# Tuning a minibinder against a bacterial nitroreductase domain

The starting design is a 75-residue minibinder with four helices, set against a bacterial nitroreductase domain-containing protein. Its first and fourth helices provide most of the nonpolar contact.

Target sequence: MADHSERERNKARKRVNDHMSRYLKSGGEDGHIWGGAPTLLLTTIGRESGNPNTTPLIYGRDGNHYILVASRSGAPRNPGWYRNLSKTPDVEIQIKTCHVPARARTATPEEKPALWSIMANIWPPFLEYQSRTDRDIPVVVLEVKR

Starting binder sequence: QKMTNIEVILKGMDYISNDEEMVKKINELGKKGLSFAEFEKIIKKEVSEKLGIDLEDYDLQLFAPYIYLMWKELQ

The two are predicted to dock like this:
């Protein structure tokens, strides 16, 4: 028989699971904050297939730009979405019901430290991911078109 | 035939939240004093084994915040 604290944790997990499921199944229309981290849906063009590929990601803001981290949880290779946008930098993001065309670029070495700090404040585990890999984790700047 | 990133995230969330044996394993892992990244790696390995797929073939960043909340509550 689960104790009171365990039952309360299980209820909380189910509520969070329900919210996340609705967000992902609705294509971003139902809530976009998840565990304190704001998220968007990024659509890139598959580098081999040419087909659209949609990936939910944590994002930050720097002025009118959106900031992403290609952390892949510290895995040794860059994520597929980063490799896609490196070939086809014209992408689309969805935040709630808003669809925004953007052009992606990798942050320069000069701007990366400040952008990384923004993202680490939003979601601190990014710091641990970098410590666990020799890969220089890219930071991506999405420049909104128009 | 290949699942989407979103489908994998949803199946993984269901497994780690609702499978009784997996919930027991998660609670045991919570006693080991693991960092989040260590915990996440183990959870992903368990999910990969359960689903019969290599999670390294997918972009699962949004799965991490869910696992993070579990890890935080076990601290």
């Amino acid at each position: 028989m689960a104790d009171h604290s365990e039952r309360e944790r299980n209820k909380a997990r189910k509520r969070v699971n329900d919210h996340m499921s609705r967000y992902l199944k609705s294509g971003g229309e139902d809530g976009h904050i998840w565990g304190g981290a704001p998220t968007l849906l990024l659509t890139t063009i598959g580098r081999e297939s040419g087909n659209p590929n949609t990936t939910p990601l944590i994002y930050g803001r720097d002025g009118n730009h959106y900031i992403l981290v290609a952390s892949r949880s510290g895995a040794p290779r860059n994520p597929g979405w980063y490799r896609n946008l490196s070939k086809t930098p014209d992408v689309e993001i969805q935040i709630k019901t808003c669809h925004v065309p953007a052009r992606a670029r990798t942050a320069t070495p000069e701007e990366k430290p400040a952008l990384w700090s923004i993202m680490a404040n939003i979601w601190p585990p990014f710091l641990e991911y970098q410590s666990r890999t020799d890969r220089d984790i890219p930071v991506v700047v999405l420049e909104v078109k128009r | 035939q290949k699942m989407t990133n979103i489908e994998v995230i949803l199946k993984g969330m269901d497994y780690i939240s609702n499978d009784e044996e997996m919930v027991k394993k998660i609670n045991e892992l919570g006693k080991k004093g693991l960092s989040f990244a260590e915990f996440e790696k183990i959870i992903k390995k368990e999910v990969s084994e359960k689903l019969g797929i290599d999670l390294e073939d997918y972009d699962l960043q949004l799965f991490a915040p869910y696992i993070y909340l579990m890890w935080k509550e076990l601290q």

On binder helix 1, I6, I9 and L10 gather around target L24. On helix 4, binder L62 nestles among target M20, Y23, L24, W34, T39 and P56, while binder P65 meets target W34, I58 and W123. Binder E40 on helix 3 and D59 in the following loop add hydrogen bonds.

All structures and effects described here come from computation, and none has been checked by experiment. Each variant mutates the parent, meaning the best binder so far.

## 1. Positions 40 and 62

What happens with E to V at position 40 and L to D at position 62?

Prediction: The pair is expected to weaken binding, and the model cannot place the variant reliably. Valine cannot make binder E40's hydrogen bonds to target S73 and Y129, and aspartate brings charge to the greasy patch around target L24 and W34. Either could be responsible. The parent stays.

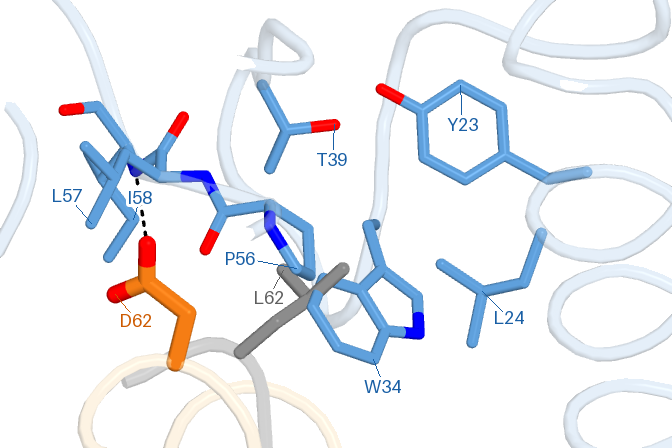
L to D at position 62 is shown near target Y23, L24, W34 and P56, with the old side chain gray, the new one orange and target residues blue. Dashes in these pictures mark polar contacts in a single prediction; the text follows the consensus of the predictions, so the two can differ.

## 2. Position 6

Does I to V at position 6 matter?

Prediction: This variant is predicted to bind more weakly and is dropped. Binder I6 touches target L24 and P56, whereas valine, one carbon smaller, reaches only P56. Losing the nonpolar contact with L24 probably explains the cost.

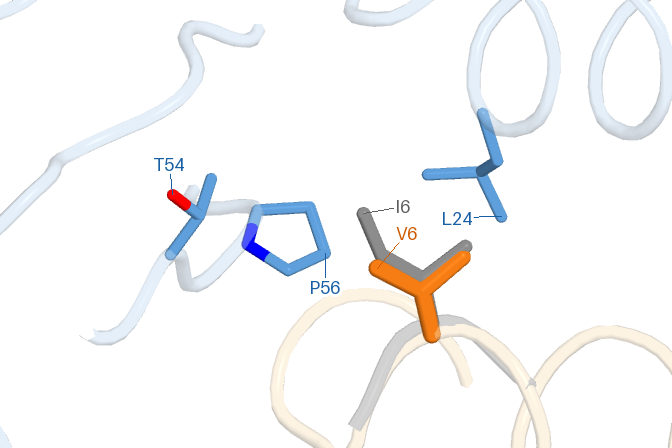
I to V at position 6 appears beside target L24, T54 and P56.

## 3. Positions 10 and 64

How about L to F at position 10 with A to V at position 64?

Prediction: Computed binding is much weaker, with no dependable placement, so neither is kept. In the parent, L10 lies against target S21, L24 and K25, and A64 against target W123. Both replacements add bulk, so crowding at either site is plausible.

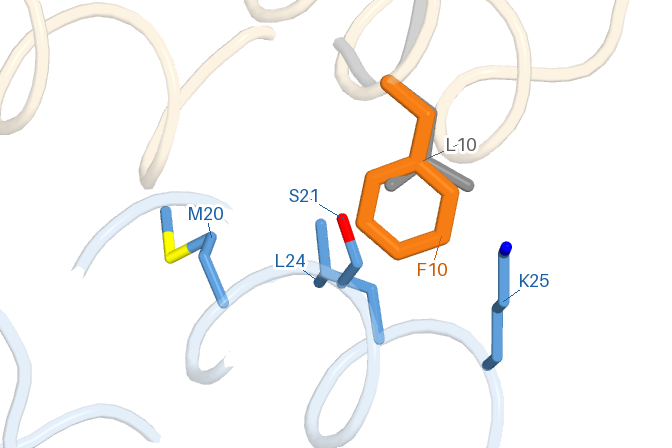
L to F at position 10 is overlaid on the parent's pose, near target M20, S21, L24 and K25.

## 4. Positions 6 and 40

What follows from I to V at position 6 plus E to I at position 40?

Prediction: The combination is predicted to be very harmful and is discarded. Its binding arrangement is uncertain. The valine alone costs less, suggesting that removing binder E40's hydrogen bonds to target S73 and Y129 adds to the damage.

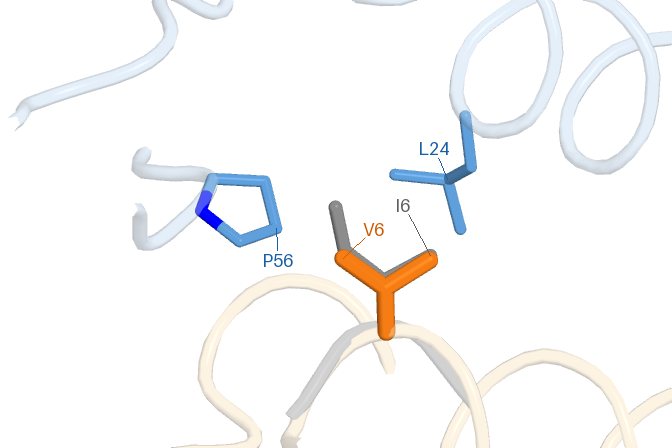
I to V at position 6 is drawn with target L24 and P56.

## 5. Positions 59 and 73

What if two acids trade lengths, D to E at position 59 and E to D at position 73?

Prediction: Binding is predicted to weaken greatly, and no clear pose emerges. Binder D59 hydrogen-bonds to the backbone of target G80 and W81, while binder E73 rests against target R9. Charge is conserved, so reach or geometry probably matters at one or both sites. The parent remains.

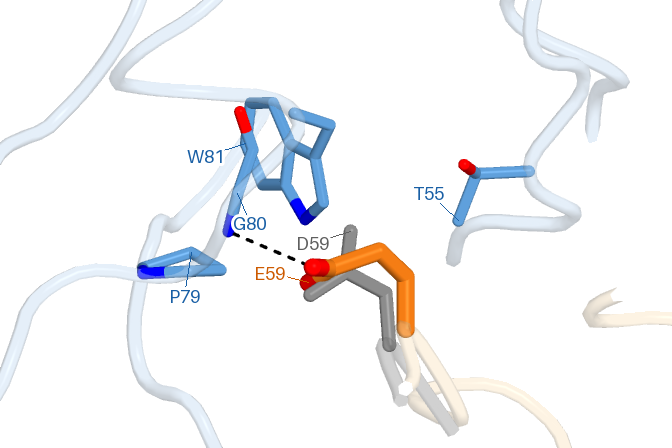
D to E at position 59 is shown by target T55, P79, G80 and W81.

## 6. Position 59

What does Y do in place of D, with D to Y at position 59 as the only mutation?

Prediction: The variant is expected to bind far more weakly and is rejected. It has no trustworthy pose. A large aromatic ring probably cannot reproduce the compact aspartate's fit against target P79 and the backbone of G80 and W81.

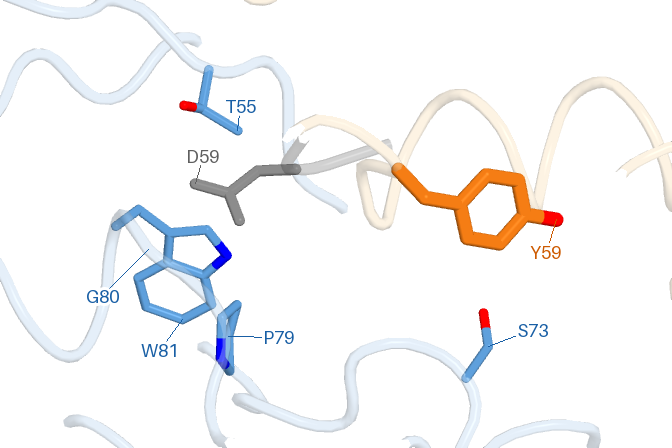
D to Y at position 59 appears near target S73, P79, G80 and W81.

## 7. Position 40

How does E to F at position 40 fare?

Prediction: It is predicted to be very harmful, leaving the binder's placement unresolved. Phenylalanine could in principle stack against target Y129, but it cannot hydrogen-bond to that residue or to target S73. The site seems to prefer a polar partner, and binder E40 stays.

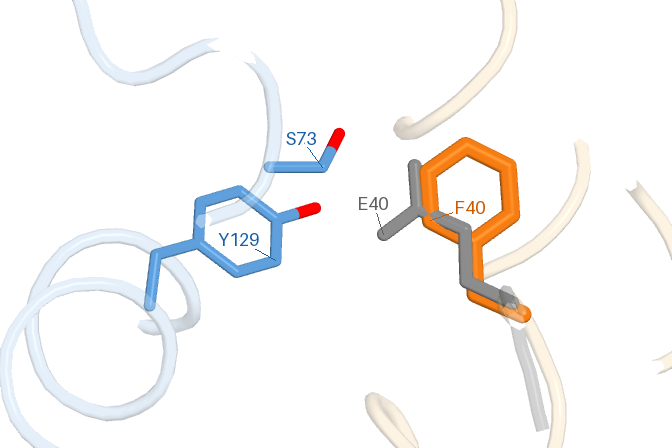
E to F at position 40 is shown with target S73 and Y129.

## 8. Positions 13 and 64

What comes of M to I at position 13 and A to D at position 64?

Prediction: Modelled binding weakens sharply, without a convincing pose, and both are dropped. A branched side chain replaces the flexible methionine beside target N17 and M20, and a charge replaces the methyl group against target W123. Either could disturb the fit.

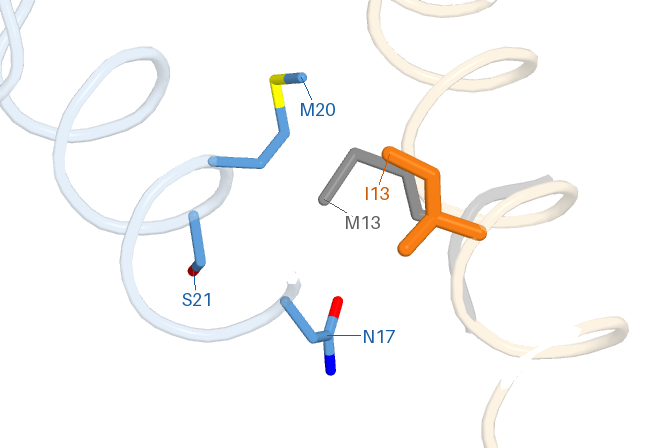
M to I at position 13 is drawn beside target N17, M20 and S21.

## 9. Position 69

What is the effect of L to V at position 69?

Prediction: The mutation is predicted to be harmless but brings no clear gain, so the parent stays. Binder L69 contacts target V16 and G35, while valine only grazes G35. Elsewhere, binder N27 gains a hydrogen bond to target R13. That may compensate, or the leucine's contacts may contribute little.

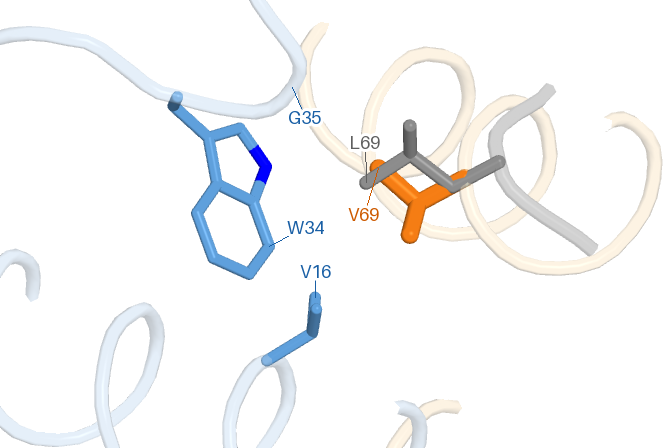
L to V at position 69 appears with target V16, W34 and G35.

## 10. Position 40

What about a charge reversal, E to K at position 40?

Prediction: This variant is predicted to bind much more weakly, cannot be positioned reliably, and is set aside. Lysine is long and polar, but its amine donates hydrogen bonds where glutamate accepts them. The hydroxyls of target S73 and Y129 may favor an acceptor, and nearby target R132 may repel the positive charge.

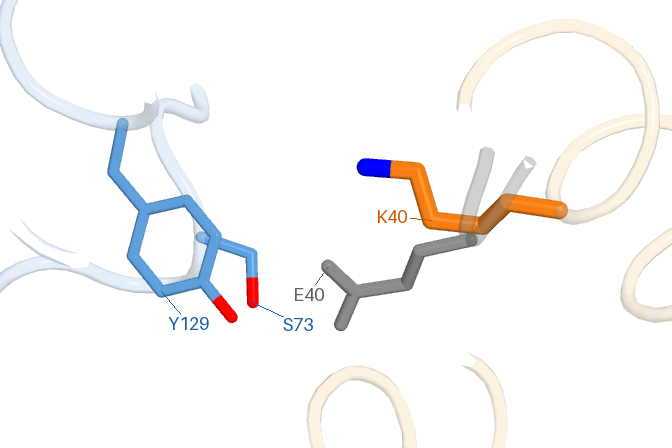
E to K at position 40 is shown beside target S73 and Y129.

## 11. Position 65

How does the design respond to P to V at position 65?

Prediction: The mutation is predicted to strengthen binding greatly, and this variant becomes the parent. Valine touches the same target residues as proline: W34, I58 and W123. Binder E40 gains a salt bridge to target R132, and binder Q61 now leans on target I58. Meanwhile, binder F36 loses contact with target W123, and binder A37 loses its packing against target E128 and R132.

These exchanges do not obviously explain so large a gain. Proline lacks the backbone NH used in helical hydrogen bonding, so valine may steady helix 4 while keeping the contact nonpolar.

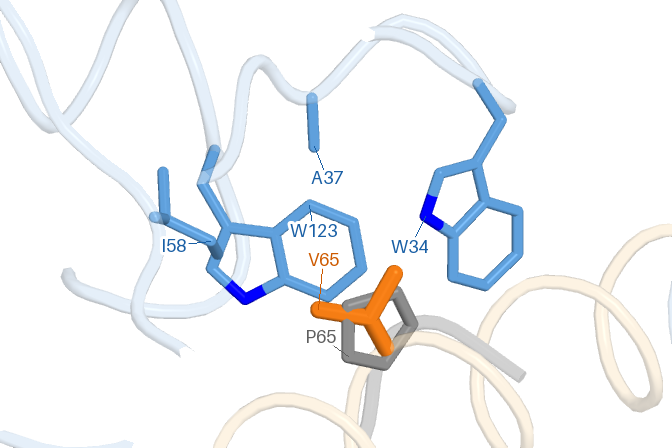
P to V at position 65 is drawn among target W34, I58 and W123.

## 12. Position 61

With V65 in the parent, what does Q to Y at position 61 do?

Prediction: It is expected to weaken binding severely, and no credible pose results. Binder Q61 fits against target L57, I58 and F126 and hydrogen-bonds to the backbone of target I58 and V69. A rigid ring probably cannot meet those polar groups in the same space. The parent is retained.

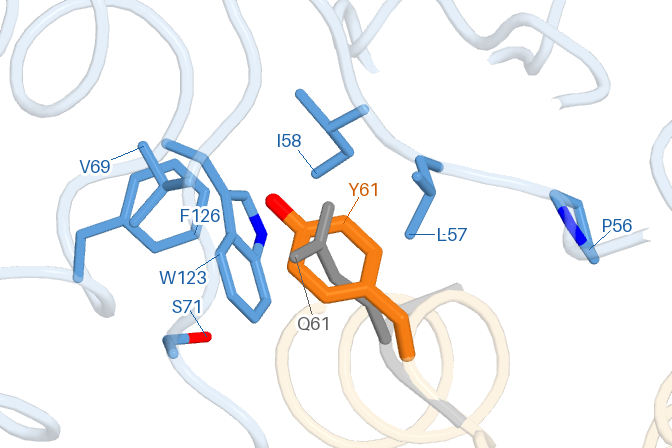
Q to Y at position 61 appears among target L57, I58, V69 and F126.

## 13. Positions 6 and 37

What results from I to L at position 6 with A to D at position 37?

Prediction: The pair is predicted to be very harmful and is not kept. Binder L6 holds target L24 but loses P56. Binder D37 forms a salt bridge with target R132, yet sits near the negative target E128. Binder E40 also loses its bond to target S73, and binder E56 its salt bridge to target R72. Repulsion and poorer packing may both contribute.

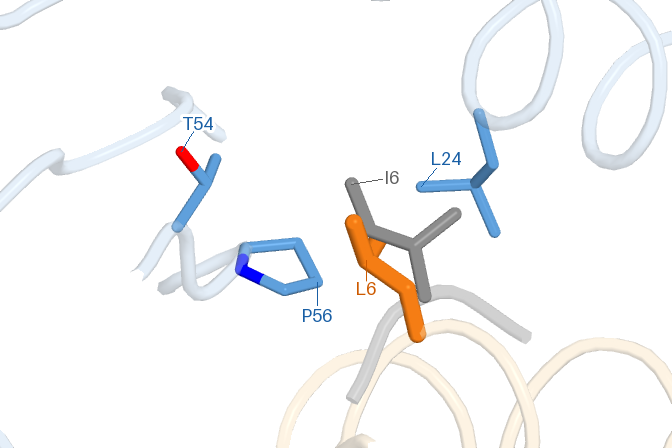
I to L at position 6 is shown near target L24, T54 and P56.

## 14. Positions 13 and 61

How do M to S at position 13 and Q to E at position 61 play out?

Prediction: The variant is predicted to bind more tightly and becomes the parent. Binder S13 trades methionine's packing for a hydrogen bond to target N17, which also bonds to the backbone of binder D14. Binder I9 now reaches target M20, formerly touched by the methionine.

Binder E61, similar in shape to glutamine, keeps its packing and the bond to target I58's backbone, but loses the one to V69. The polar contacts around target N17 may help, though neither mutation can be credited separately.

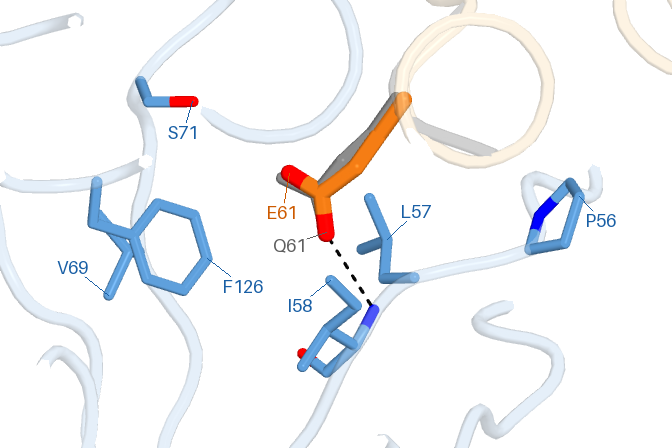
Q to E at position 61 is drawn with target L57, I58, V69 and F126.

## 15. Positions 58 and 73

What happens with Y to I at position 58 and E to D at position 73?

Prediction: Computed binding is far weaker, so the parent stands. Binder Y58 only brushes target R72, and isoleucine finds no lasting contact. Binder D73 still meets target R9. These local changes explain little, but binder N5 loses its bond to target T55, and binder D59 loses contacts with target P79 and G80, suggesting a wider shift.

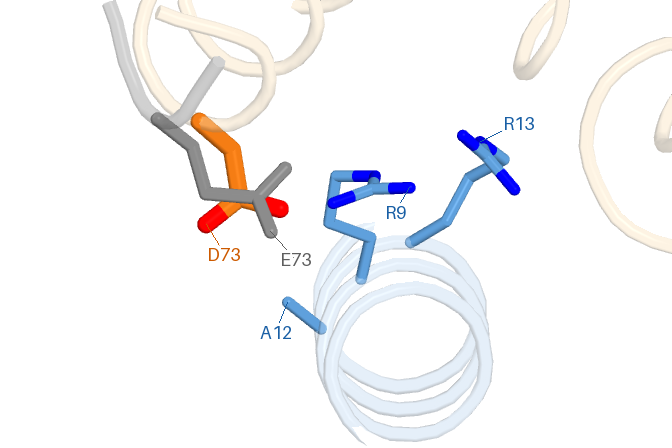
E to D at position 73 appears beside target R9, A12 and R13.

## 16. Positions 17 and 61

How about S to T at position 17 together with E to Y at position 61?

Prediction: Binding is predicted to weaken greatly, and both are discarded. Binder T17 extends its contact from target N17 to R13 and K14. Binder Y61 adds target W123 but gives up the hydrogen bond to target I58's backbone, and binder D14 loses its bond to target N17. Extra packing apparently does not replace these polar contacts.

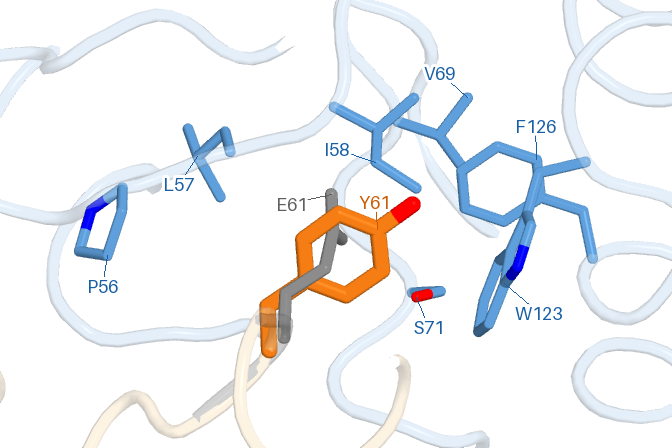
E to Y at position 61 is shown among target L57, I58, W123 and F126.

## 17. Positions 18 and 37

What follows from N to Y at position 18 and A to I at position 37?

Prediction: This variant is expected to bind much more weakly and is dropped. Binder Y18 replaces a hydrogen bond to target K14 with packing, and bonds to target D18. Binder I37 presses against target E128, Y129 and R132, where alanine made little contact. However, binder S13 and D14 release target N17, and binder E56 loses its salt bridge to target R72. Added bulk may displace the binder.

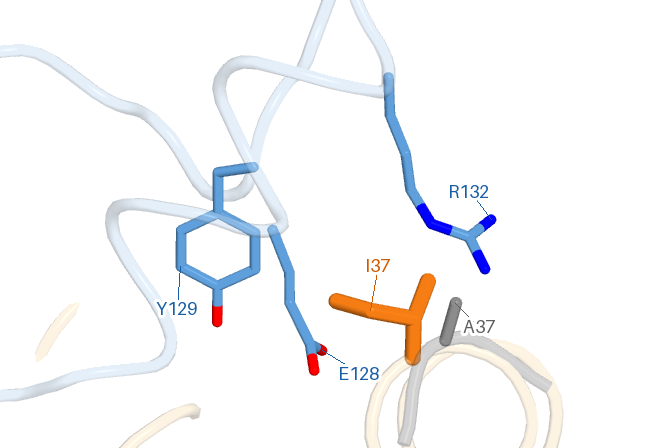
A to I at position 37 is drawn against target E128, Y129 and R132.

## 18. Positions 58 and 61

What do Y to D at position 58 and E to L at position 61 bring?

Prediction: Together they are predicted to be very harmful, leaving the parent in place. Binder D58 gains a hydrogen bond to target G80's backbone. Binder L61 preserves the packing against target L57, I58 and F126 but cannot bond to I58's backbone. This fits a need for a polar tip at position 61, although links to target N17, S73 and R72 also break.

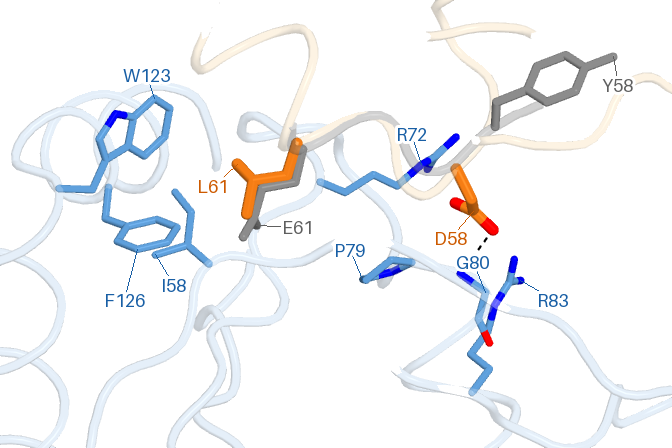
E to L at position 61 and Y to D at position 58 appear with target I58, R72, G80 and F126.

## 19. Position 5

Does N to S at position 5 make a difference?

Prediction: It is predicted to weaken binding and is not adopted. Binder N5 hydrogen-bonds to target T55, while serine makes no persistent contact, probably because it is too short. Elsewhere, contacts reshuffle, with binder E40 switching its hydrogen bond from target S73 to Y129.

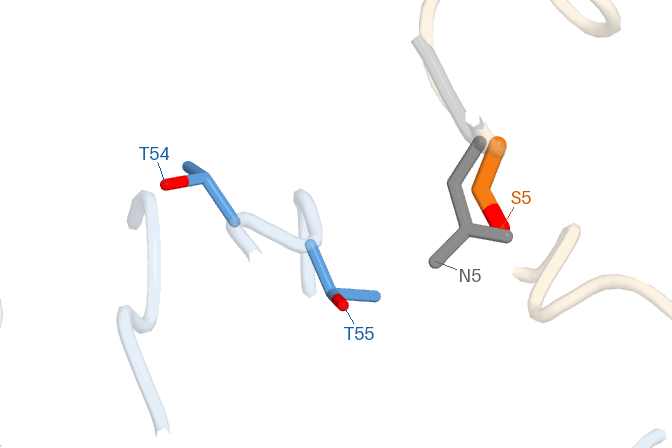
N to S at position 5 is shown by target T54 and T55.

## What this target wants from a binder

The best design is variant 14, predicted to bind far more tightly than the start, with a confidently modelled interface. It carries M to S at position 13, Q to E at position 61 and P to V at position 65.

Final binder sequence: QKMTNIEVILKGSDYISNDEEMVKKINELGKKGLSFAEFEKIIKKEVSEKLGIDLEDYDLELFAVYIYLMWKELQ

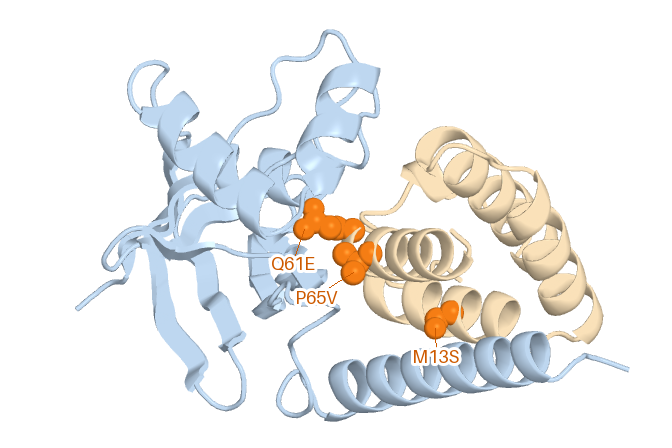
The whole final complex shows the target in pale blue and the binder in pale orange, with side chains that differ from the start as orange spheres.

The predictions favor a nonpolar center, with binder I6, I9, L10 and L62 around target L24, and binder V65 against target I58 and W123. Valine at 65 is the only improvement isolated to one mutation, while position 6 prefers isoleucine to valine.

Around that center, they favor polar side chains of suitable reach: binder N5 for target T55, binder E40 for target S73 and R132, and binder D59 for the backbone of target G80 and W81. Position 61 suits glutamate or glutamine, which both pack and bond to target I58's backbone. Binder S13, favored together with E61, engages target N17.

The predictions argue against aromatic rings at binder positions 40, 59 and 61, a positive charge at 40, and a shorter side chain at 5. Larger residues at 10, 37 or 64 and aspartate at 62 or 73 also look risky, although that evidence comes only from paired mutations.